# Fitting a minibinder to a flavin oxidoreductase

A tyrosine, with its broad aromatic ring and polar tip, sits near the very start of our target, an NAD(P)H-dependent flavin oxidoreductase from Bacillales. The sequence may represent just one domain of the enzyme.

Target: MYVIAGGGFSDGRGLISALSLGAEGIVMGTRFMATQEAPIHENVKQWMVSANETDTVVIQRNIGSPSRVALNAVSKEVDKLENEGATIEQLIPLITGQRSKKVYFEGNLDGGIWSCGQSVGLIKEILTVNELIKQIVQEAKNSFEFIQSRIESIRT

Starting minibinder, 64 residues: MGYTEEEAEEIMESWLKQNGIDPEDPDFPEKYPGGFAGLVPRSDDDDELHVPYFDSNTRKFIFV

Computed backbone of the complex, before any changes:
Amino acid sequence: MYVIAGGGFSDGRGLISALSLGAEGIVMGTRFMATQEAPIHENVKQWMVSANETDTVVIQRNIGSPSRVALNAVSKEVDKLENEGATIEQLIPLITGQRSKKVYFEGNLDGGIWSCGQSVGLIKEILTVNELIKQIVQEAKNSFEFIQSRIESIRT
Amino acid sequence: MGYTEEEAEEIMESWLKQNGIDPEDPDFPEKYPGGFAGLVPRSDDDDELHVPYFDSNTRKFIFV
């Protein structure tokens, strides 16, 4: 069985942290939505660059399928309805994938729910996938060298 | 010890499925439009990583 860390990773320091905890690698979703190649509307990518980690919310708590999504008019309404005891039947019109297409295809950020992890607050620019990978690897190498230097200074 | 490209794909798929993300879902591009990228050690090169990128439109892995 392979151990891979996921959720909340967007940079090379994250990679080093996961490796130090015993993971063999990381998986990223949110970070790669904010790339030039990602097939989503530019409005979504620009929102991600400007967003903070507090611009997300967990919804679908009451139906046993919690999901972190971008904070917008729709997700706020879902959150409100859940706090009021809404049934899945009441939530479906808001959480349907067809509404999410308005976000991805039309750039209507309030058109539906869309998945977005807290790591969105670490995204500062839209790169190509290749540029992003090179950046993450270099950050990991730099972070490792920095950590190695600190560890080597500890007397035993 | 690192992994082959085939092993890196298996690792990625296993993680997705463990998290309720079905890479064979016909609605995958609409649910996960950015796809997913992993960074996984190579078996044949100590200083390099495999980067299996699962493209949401093609639903195929690309190694970057």
């Amino acid at each position: 069985m392979y151990v891979i860390a996921g959720g909340g990773f967007s940079d090379g320091r994250g990679l080093i942290s996961a490796l130090s905890l015993g993971a063999e690698g990381i998986v990223m979703g949110t970070r790669f939505m904010a790339t030039q190649e990602a097939p989503i509307h530019e409005n979504v990518k620009q929102w991600m660059v400007s967003a903070n980690e507090t611009d997300t919310v967990v919804i679908q708590r009451n139906i046993g399928s919690p999901s972190r999504v971008a904070l917008n008019a729709v997700s706020k309404e879902v959150d409100k309805l859940e706090n009021e005891g809404a049934t899945i039947e009441q939530l479906i019109p808001l959480i349907t994938g067809q509404r999410s297409k308005k976000v991805y295809f039309e750039g209507n950020l309030d058109g539906g729910i869309w998945s977005c992890g807290q790591s969105v607050g670490l995204i500062k620019e839209i790169l190509t996938v290749n540029e992003l990978i090179k950046q993450i690897v270099q950050e990991a190498k730099n972070s490792f060298e920095f950590i190695q230097s600190r560890i080597e200074s500890i007397r035993t | 010890m690192g992994y082959t490209e085939e092993e890196a794909e298996e690792i990625m798929e296993s993680w997705l499925k463990q998290n309720g993300i079905d890479p064979e879902d016909p609605d995958f591009p609409e649910k996960y439009p950015g796809g997913f990228a992993g960074l996984v050690p190579r078996s044949d090169d100590d200083d390099e990583l495999h980067v299996p990128y699962f493209d949401s439109n093609t639903r195929k892995f690309i190694f970057v």

Nothing here is measured; all structures and binding effects are computational predictions. Every substitution is in the binder, and each variant is built on and compared with the parent sequence, the best design up to that point.

## The binder's central loop and strand

Is the effect of Gly34→Ala on affinity enhancing, neutral or detrimental?

Prediction: Enhancing. The starting design has no reliable docked position, whereas this variant docks with loop residue Ala34 against the target's Met33. The methyl group may both supply a hydrophobic contact and restrain a flexible backbone. This becomes the parent sequence.

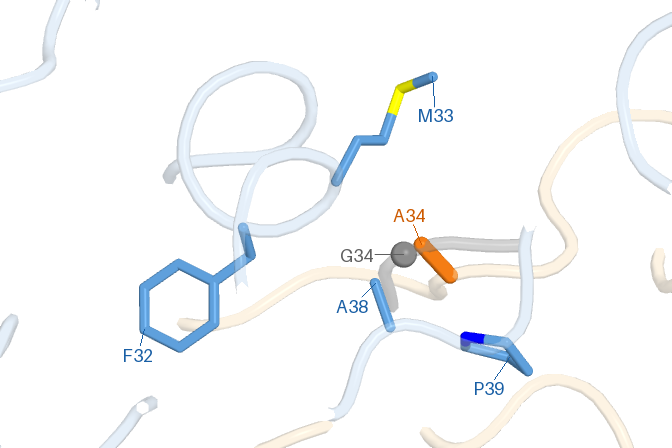
Gly34→Ala near target Phe32 and Met33, with the old residue gray, the new one orange and the target blue. These views use one predicted model apiece and draw its polar contacts as dashes; the description keeps to bonds found in a majority of the models.

Would you keep or drop the variant with Glu7→Asp and Ala34→Ile?

Prediction: Drop it; binding suffers badly. In the parent, helix residue Glu7 rests on target Tyr2 and Ala34 on target Met33, but the variant cannot be placed confidently. Aspartate may be too short or isoleucine too bulky; the pair does not tell us which.

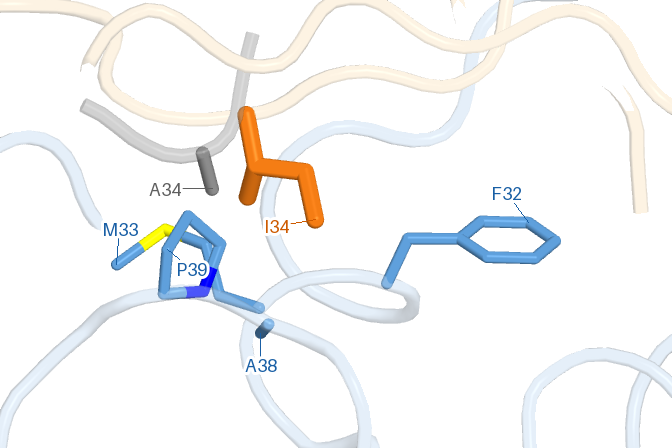
Ala34→Ile near target Phe32 and Met33.

Claim: Leu39→Ile makes a better binder than the parent. Do you agree?

Prediction: Disagree; it is about equal. Strand residue 39 keeps its backbone hydrogen bond to target Ile26 and its packing against target Ile26, Met28 and Ile136. Isoleucine also reaches target Leu15 and Ile133, without evident benefit. The parent retains leucine.

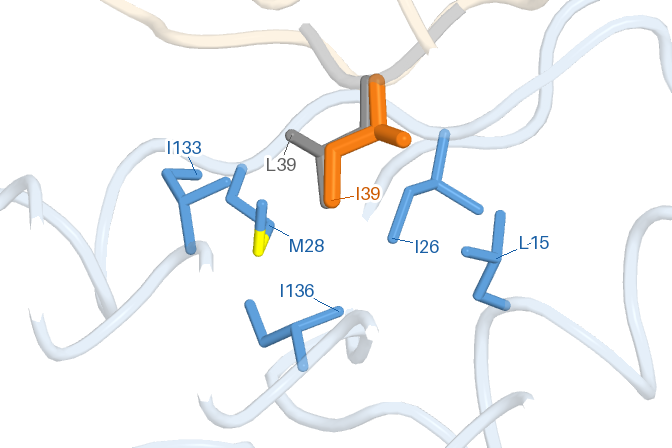
Leu39→Ile among target Leu15, Ile26, Met28, Ile133 and Ile136.

How does Tyr32→Trp with Val64→Asp compare with the parent?

Prediction: It probably underperforms by a wide margin. The original loop residues only graze the target, Tyr32 at Ser115 and Val64 at Val129, yet the variant has no dependable docking. A larger ring or a charge near a hydrophobic surface could be responsible.

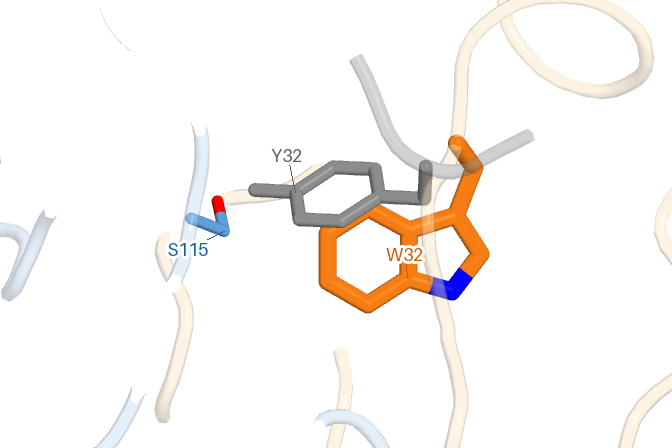
Tyr32→Trp near target Ser115, with the variant laid onto the earlier design's pose.

## The binder's first helix and N-terminal loop

If I may ask, do Glu10→Lys and Gln18→His together weaken the hold on the target?

Prediction: No, the hold is essentially unaffected. Helix residue Glu10 only brushes target Tyr2, Lys10 makes no lasting contact, and neither residue at 18 engages the target steadily. Binder Glu7 and Ile11 also slip off target Tyr2, at no apparent net cost. The parent stands.

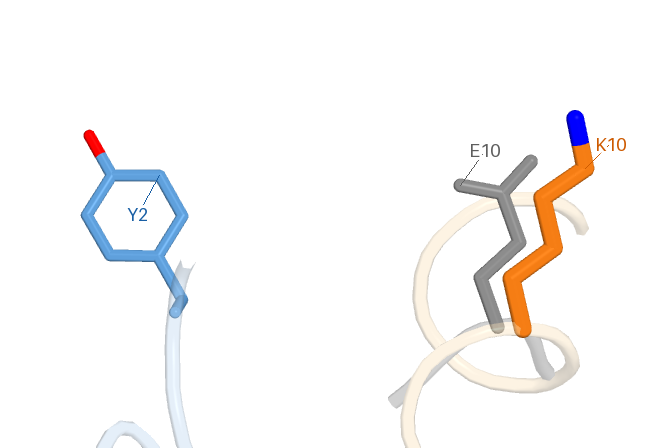
Glu10→Lys near target Tyr2.

Can you tell me if Tyr3→Leu with Ile11→Met compromises binding?

Prediction: It doesn't; it strengthens it. Leu3 lies against target Tyr2 and Glu24, as tyrosine did. Met11 keeps isoleucine's contacts with target Tyr2 and Ile4 and adds Val3 and Glu24, plausibly because it is longer and more flexible. Binder Tyr32 also settles onto target Ser115, and binder Pro41 onto target Leu19. Neither substitution can take sole credit, and both enter the parent.

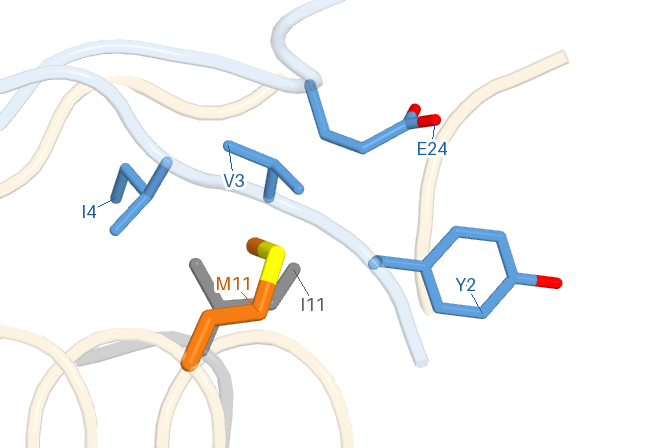
Ile11→Met beside target Tyr2, Val3, Ile4 and Glu24.

## Along the binder's loops and strand edge

Would you classify Asp27→Gln as enhancing, neutral or detrimental?

Prediction: Detrimental. Loop residue Asp27 only skims target Gly97, while glutamine hydrogen-bonds to that residue's backbone. However, binder Tyr32 loses its packing on target Ser115, so the new bond may come at the price of a shifted loop. Aspartate stays.

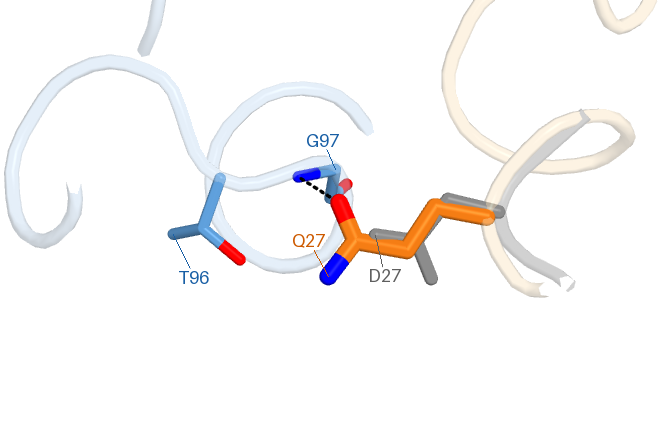
Asp27→Gln near target Thr96 and Gly97.

With Leu3 and Met11 in the parent, would you keep Leu39→Ile or drop it?

Prediction: Keep it; binding improves greatly. Ile39 preserves the backbone bond to target Ile26 and the packing on target Met28, Ile133 and Ile136, though it no longer packs against Ile26. The gains lie elsewhere: binder Met12 meets target Ile4, binder Pro41 reaches target Leu15, and binder Arg42 forms a salt bridge with target Glu24.

Isoleucine branches close to the backbone and suits strands, so it may help seat this whole segment. The same substitution was neutral earlier, which suggests that its value depends on the surrounding sequence. Ile39 joins the parent.

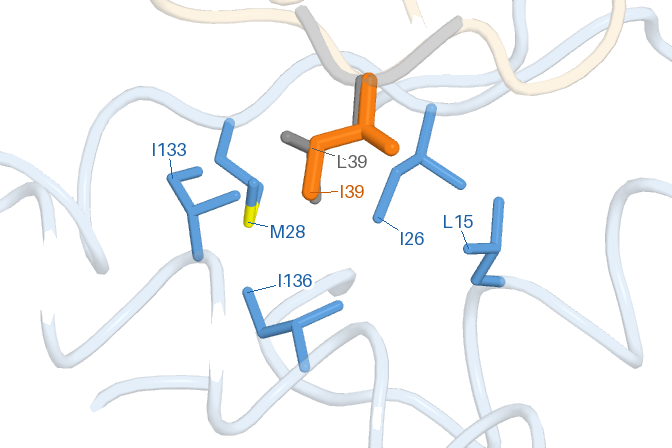
Leu39→Ile among target Leu15, Ile26, Met28, Ile133 and Ile136.

Claim: Pro33→Ala binds better than the parent. Agree or disagree?

Prediction: Disagree; it binds far worse. Pro33 nestles against target Ile40 and Tyr104, and with alanine no convincing complex emerges. Proline's ring probably provides both a packing surface and a fixed bend in the loop, so it stays.

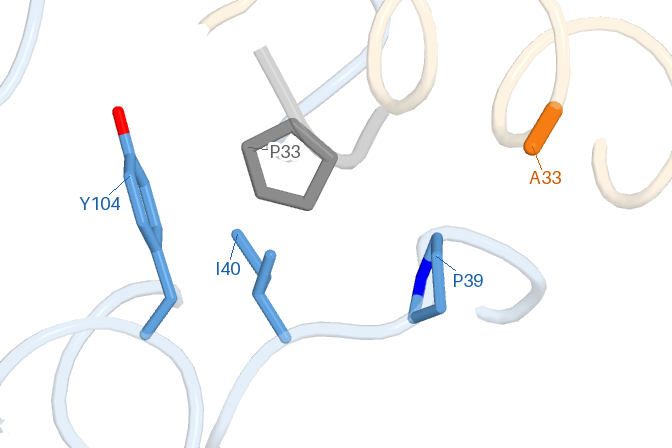
Pro33→Ala near target Pro39, Ile40 and Tyr104, with the variant laid onto the earlier design's pose.

How would you evaluate Ala37→Val against the parent?

Prediction: It probably underperforms. Both strand residues pair with the backbone of target Met28 and touch target Phe32, but with valine, binder Ile39 loses contact with target Ile133. The extra bulk may nudge the strand out of place. Alanine remains.

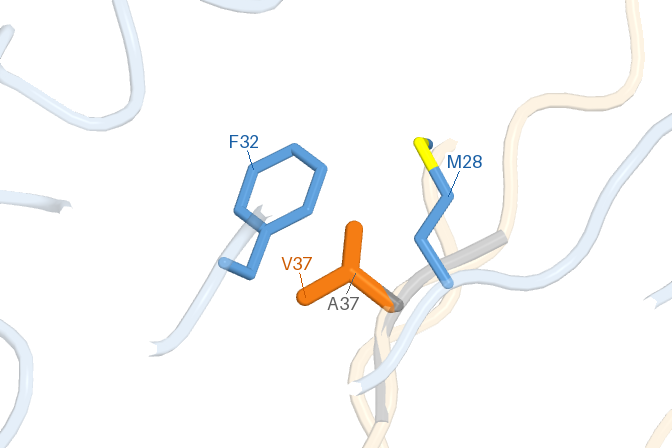
Ala37→Val beside target Met28 and Phe32.

Does Glu30→Gln, if you don't mind my asking, loosen the binder's hold?

Prediction: No, the hold is about the same. Glutamine gives up this loop position's salt bridge to target Lys101 but still lies against target Gly97 and Lys101. The charge pair therefore seems to contribute little. The parent keeps glutamate.

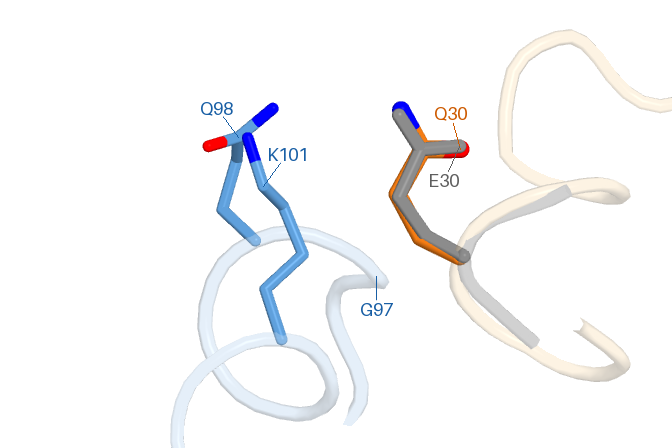
Glu30→Gln near target Gly97, Gln98 and Lys101.

Would you say Val40→Thr compromises binding?

Prediction: Yes, severely. Both loop residues make only glancing contact with target Ile4, Glu24 and Gly25. Yet the contacts that arrived with Ile39 disappear: binder Met12, Pro41 and Arg42 let go of target Ile4, Leu15 and Glu24, respectively. Exchanging a methyl for a hydroxyl may unsettle the packing that positions them. Valine stays.

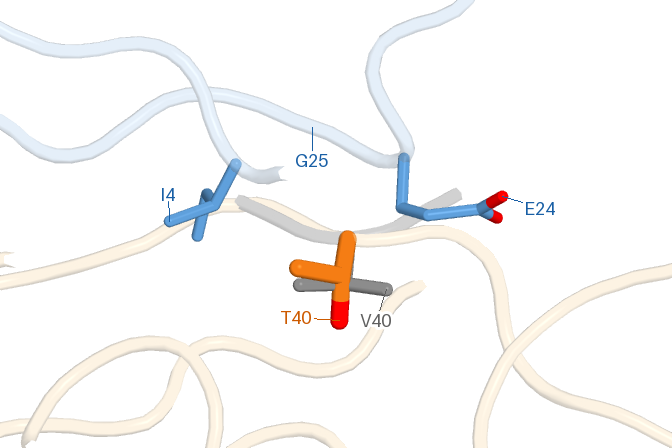
Val40→Thr near target Ile4, Glu24 and Gly25.

## Around the target's Tyr2, Ile4, Glu24 and Lys101

Is Leu3→His enhancing, neutral or detrimental to affinity?

Prediction: Detrimental. Histidine still packs against target Tyr2 and Glu24, and adds a hydrogen bond to Glu24. Meanwhile, binder Arg42 loses its salt bridge to that glutamate, and binder Met11 leaves target Val3. Histidine may be competing with arginine for the same partner. Leucine is retained.

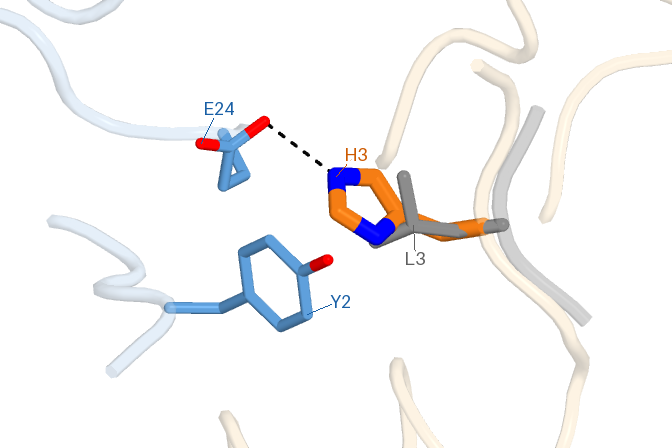
Leu3→His beside target Tyr2 and Glu24.

Should the Arg42→Tyr variant be kept or dropped?

Prediction: Drop it; binding suffers greatly. Uncharged tyrosine cannot reproduce this loop residue's salt bridge with target Glu24, and the binder no longer has a well-defined position. The lost charge is a likely cause, though the ring may also fit poorly.

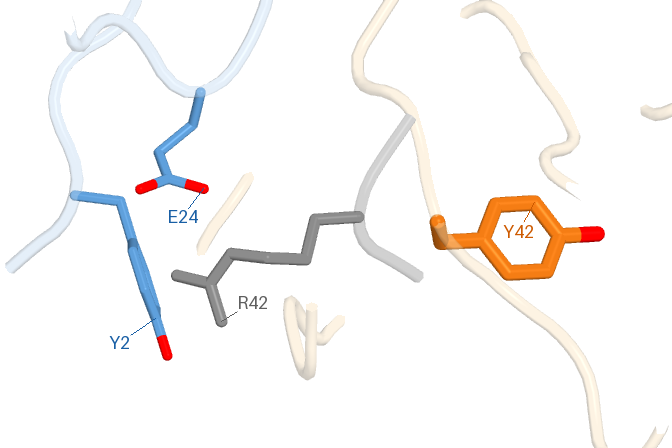
Arg42→Tyr near target Tyr2 and Glu24.

Claim: Met12→Leu is a better binder than the parent. Would you agree?

Prediction: Disagree; it binds much worse. From the helix, Met12 spans target Ile4 and Val27, whereas leucine touches only Val27. Both are hydrophobic, so reach and shape probably make the difference. Methionine stays.

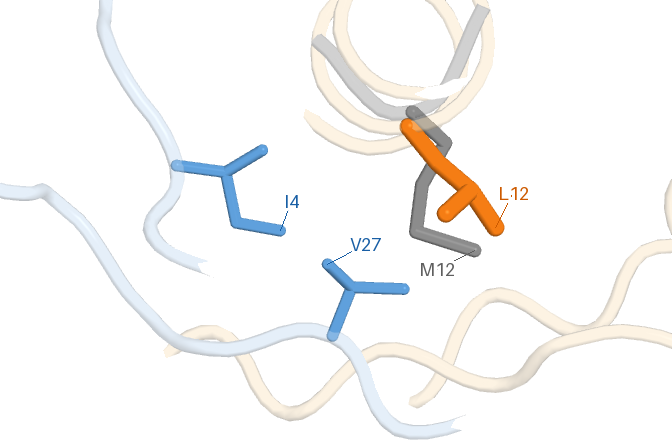
Met12→Leu beside target Ile4 and Val27.

How does Glu7→Tyr with Glu30→Arg fare against the parent?

Prediction: It probably falls far short. The parent's Glu7 rests on target Tyr2 and its Glu30 pairs with target Lys101, but the variant has no trustworthy docking. Arginine could repel the lysine, or tyrosine could crowd the target's ring. Neither is tested alone, and neither is adopted.

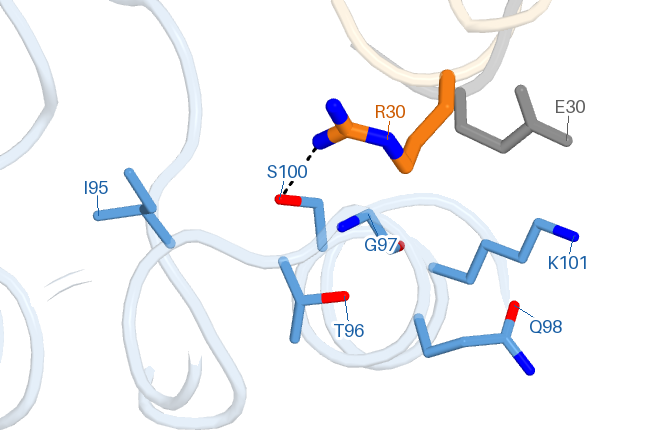
Glu30→Arg near target Gly97, Gln98, Ser100 and Lys101.

## What the target wants from a binder

The best design carries Tyr3→Leu, Ile11→Met, Gly34→Ala and Leu39→Ile. It has a confidently modelled interface and is predicted to bind far better than the starting design.

Final sequence: MGLTEEEAEEMMESWLKQNGIDPEDPDFPEKYPAGFAGIVPRSDDDDELHVPYFDSNTRKFIFV

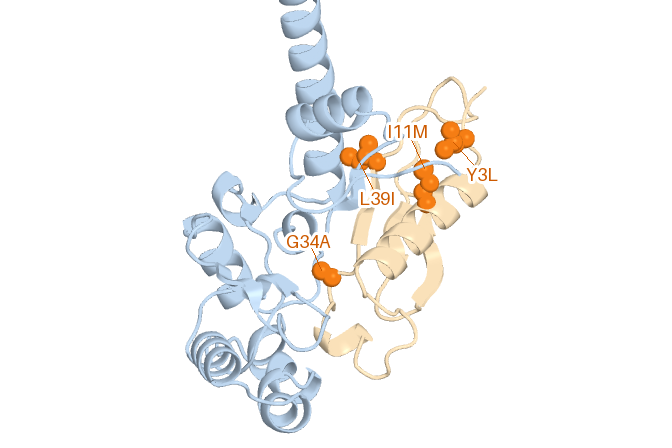
The whole final complex, with the target pale blue, the binder pale orange and side chains that differ from the start as orange spheres.

The predictions favor a binder strand that pairs with the backbone of target Ile26 and Met28. It works best with a small alanine at binder position 37 and, alongside Leu3 and Met11, an isoleucine at 39 facing target Met28, Ile133 and Ile136. Next to it, they favor nonpolar Val40 and a positive Arg42 opposite target Glu24.

On the binder's helix, flexible methionines at 11 and 12 cover the target's N-terminal segment, while Trp15, never varied, lies against target Ile4, Gly6 and Val27. In the binder's loops, the predictions favor Leu3 beside target Tyr2, rigid Pro33 against target Ile40 and Tyr104, and small Ala34 against target Met33. The negative charge at binder position 30 appears optional.

They argue against extra bulk at binder position 37, a polar threonine at 40, a shorter reach at 12, and giving up Pro33 or Arg42. They also discourage adding a hydrogen bond at the expense of existing contacts, as binder Gln27 and His3 do.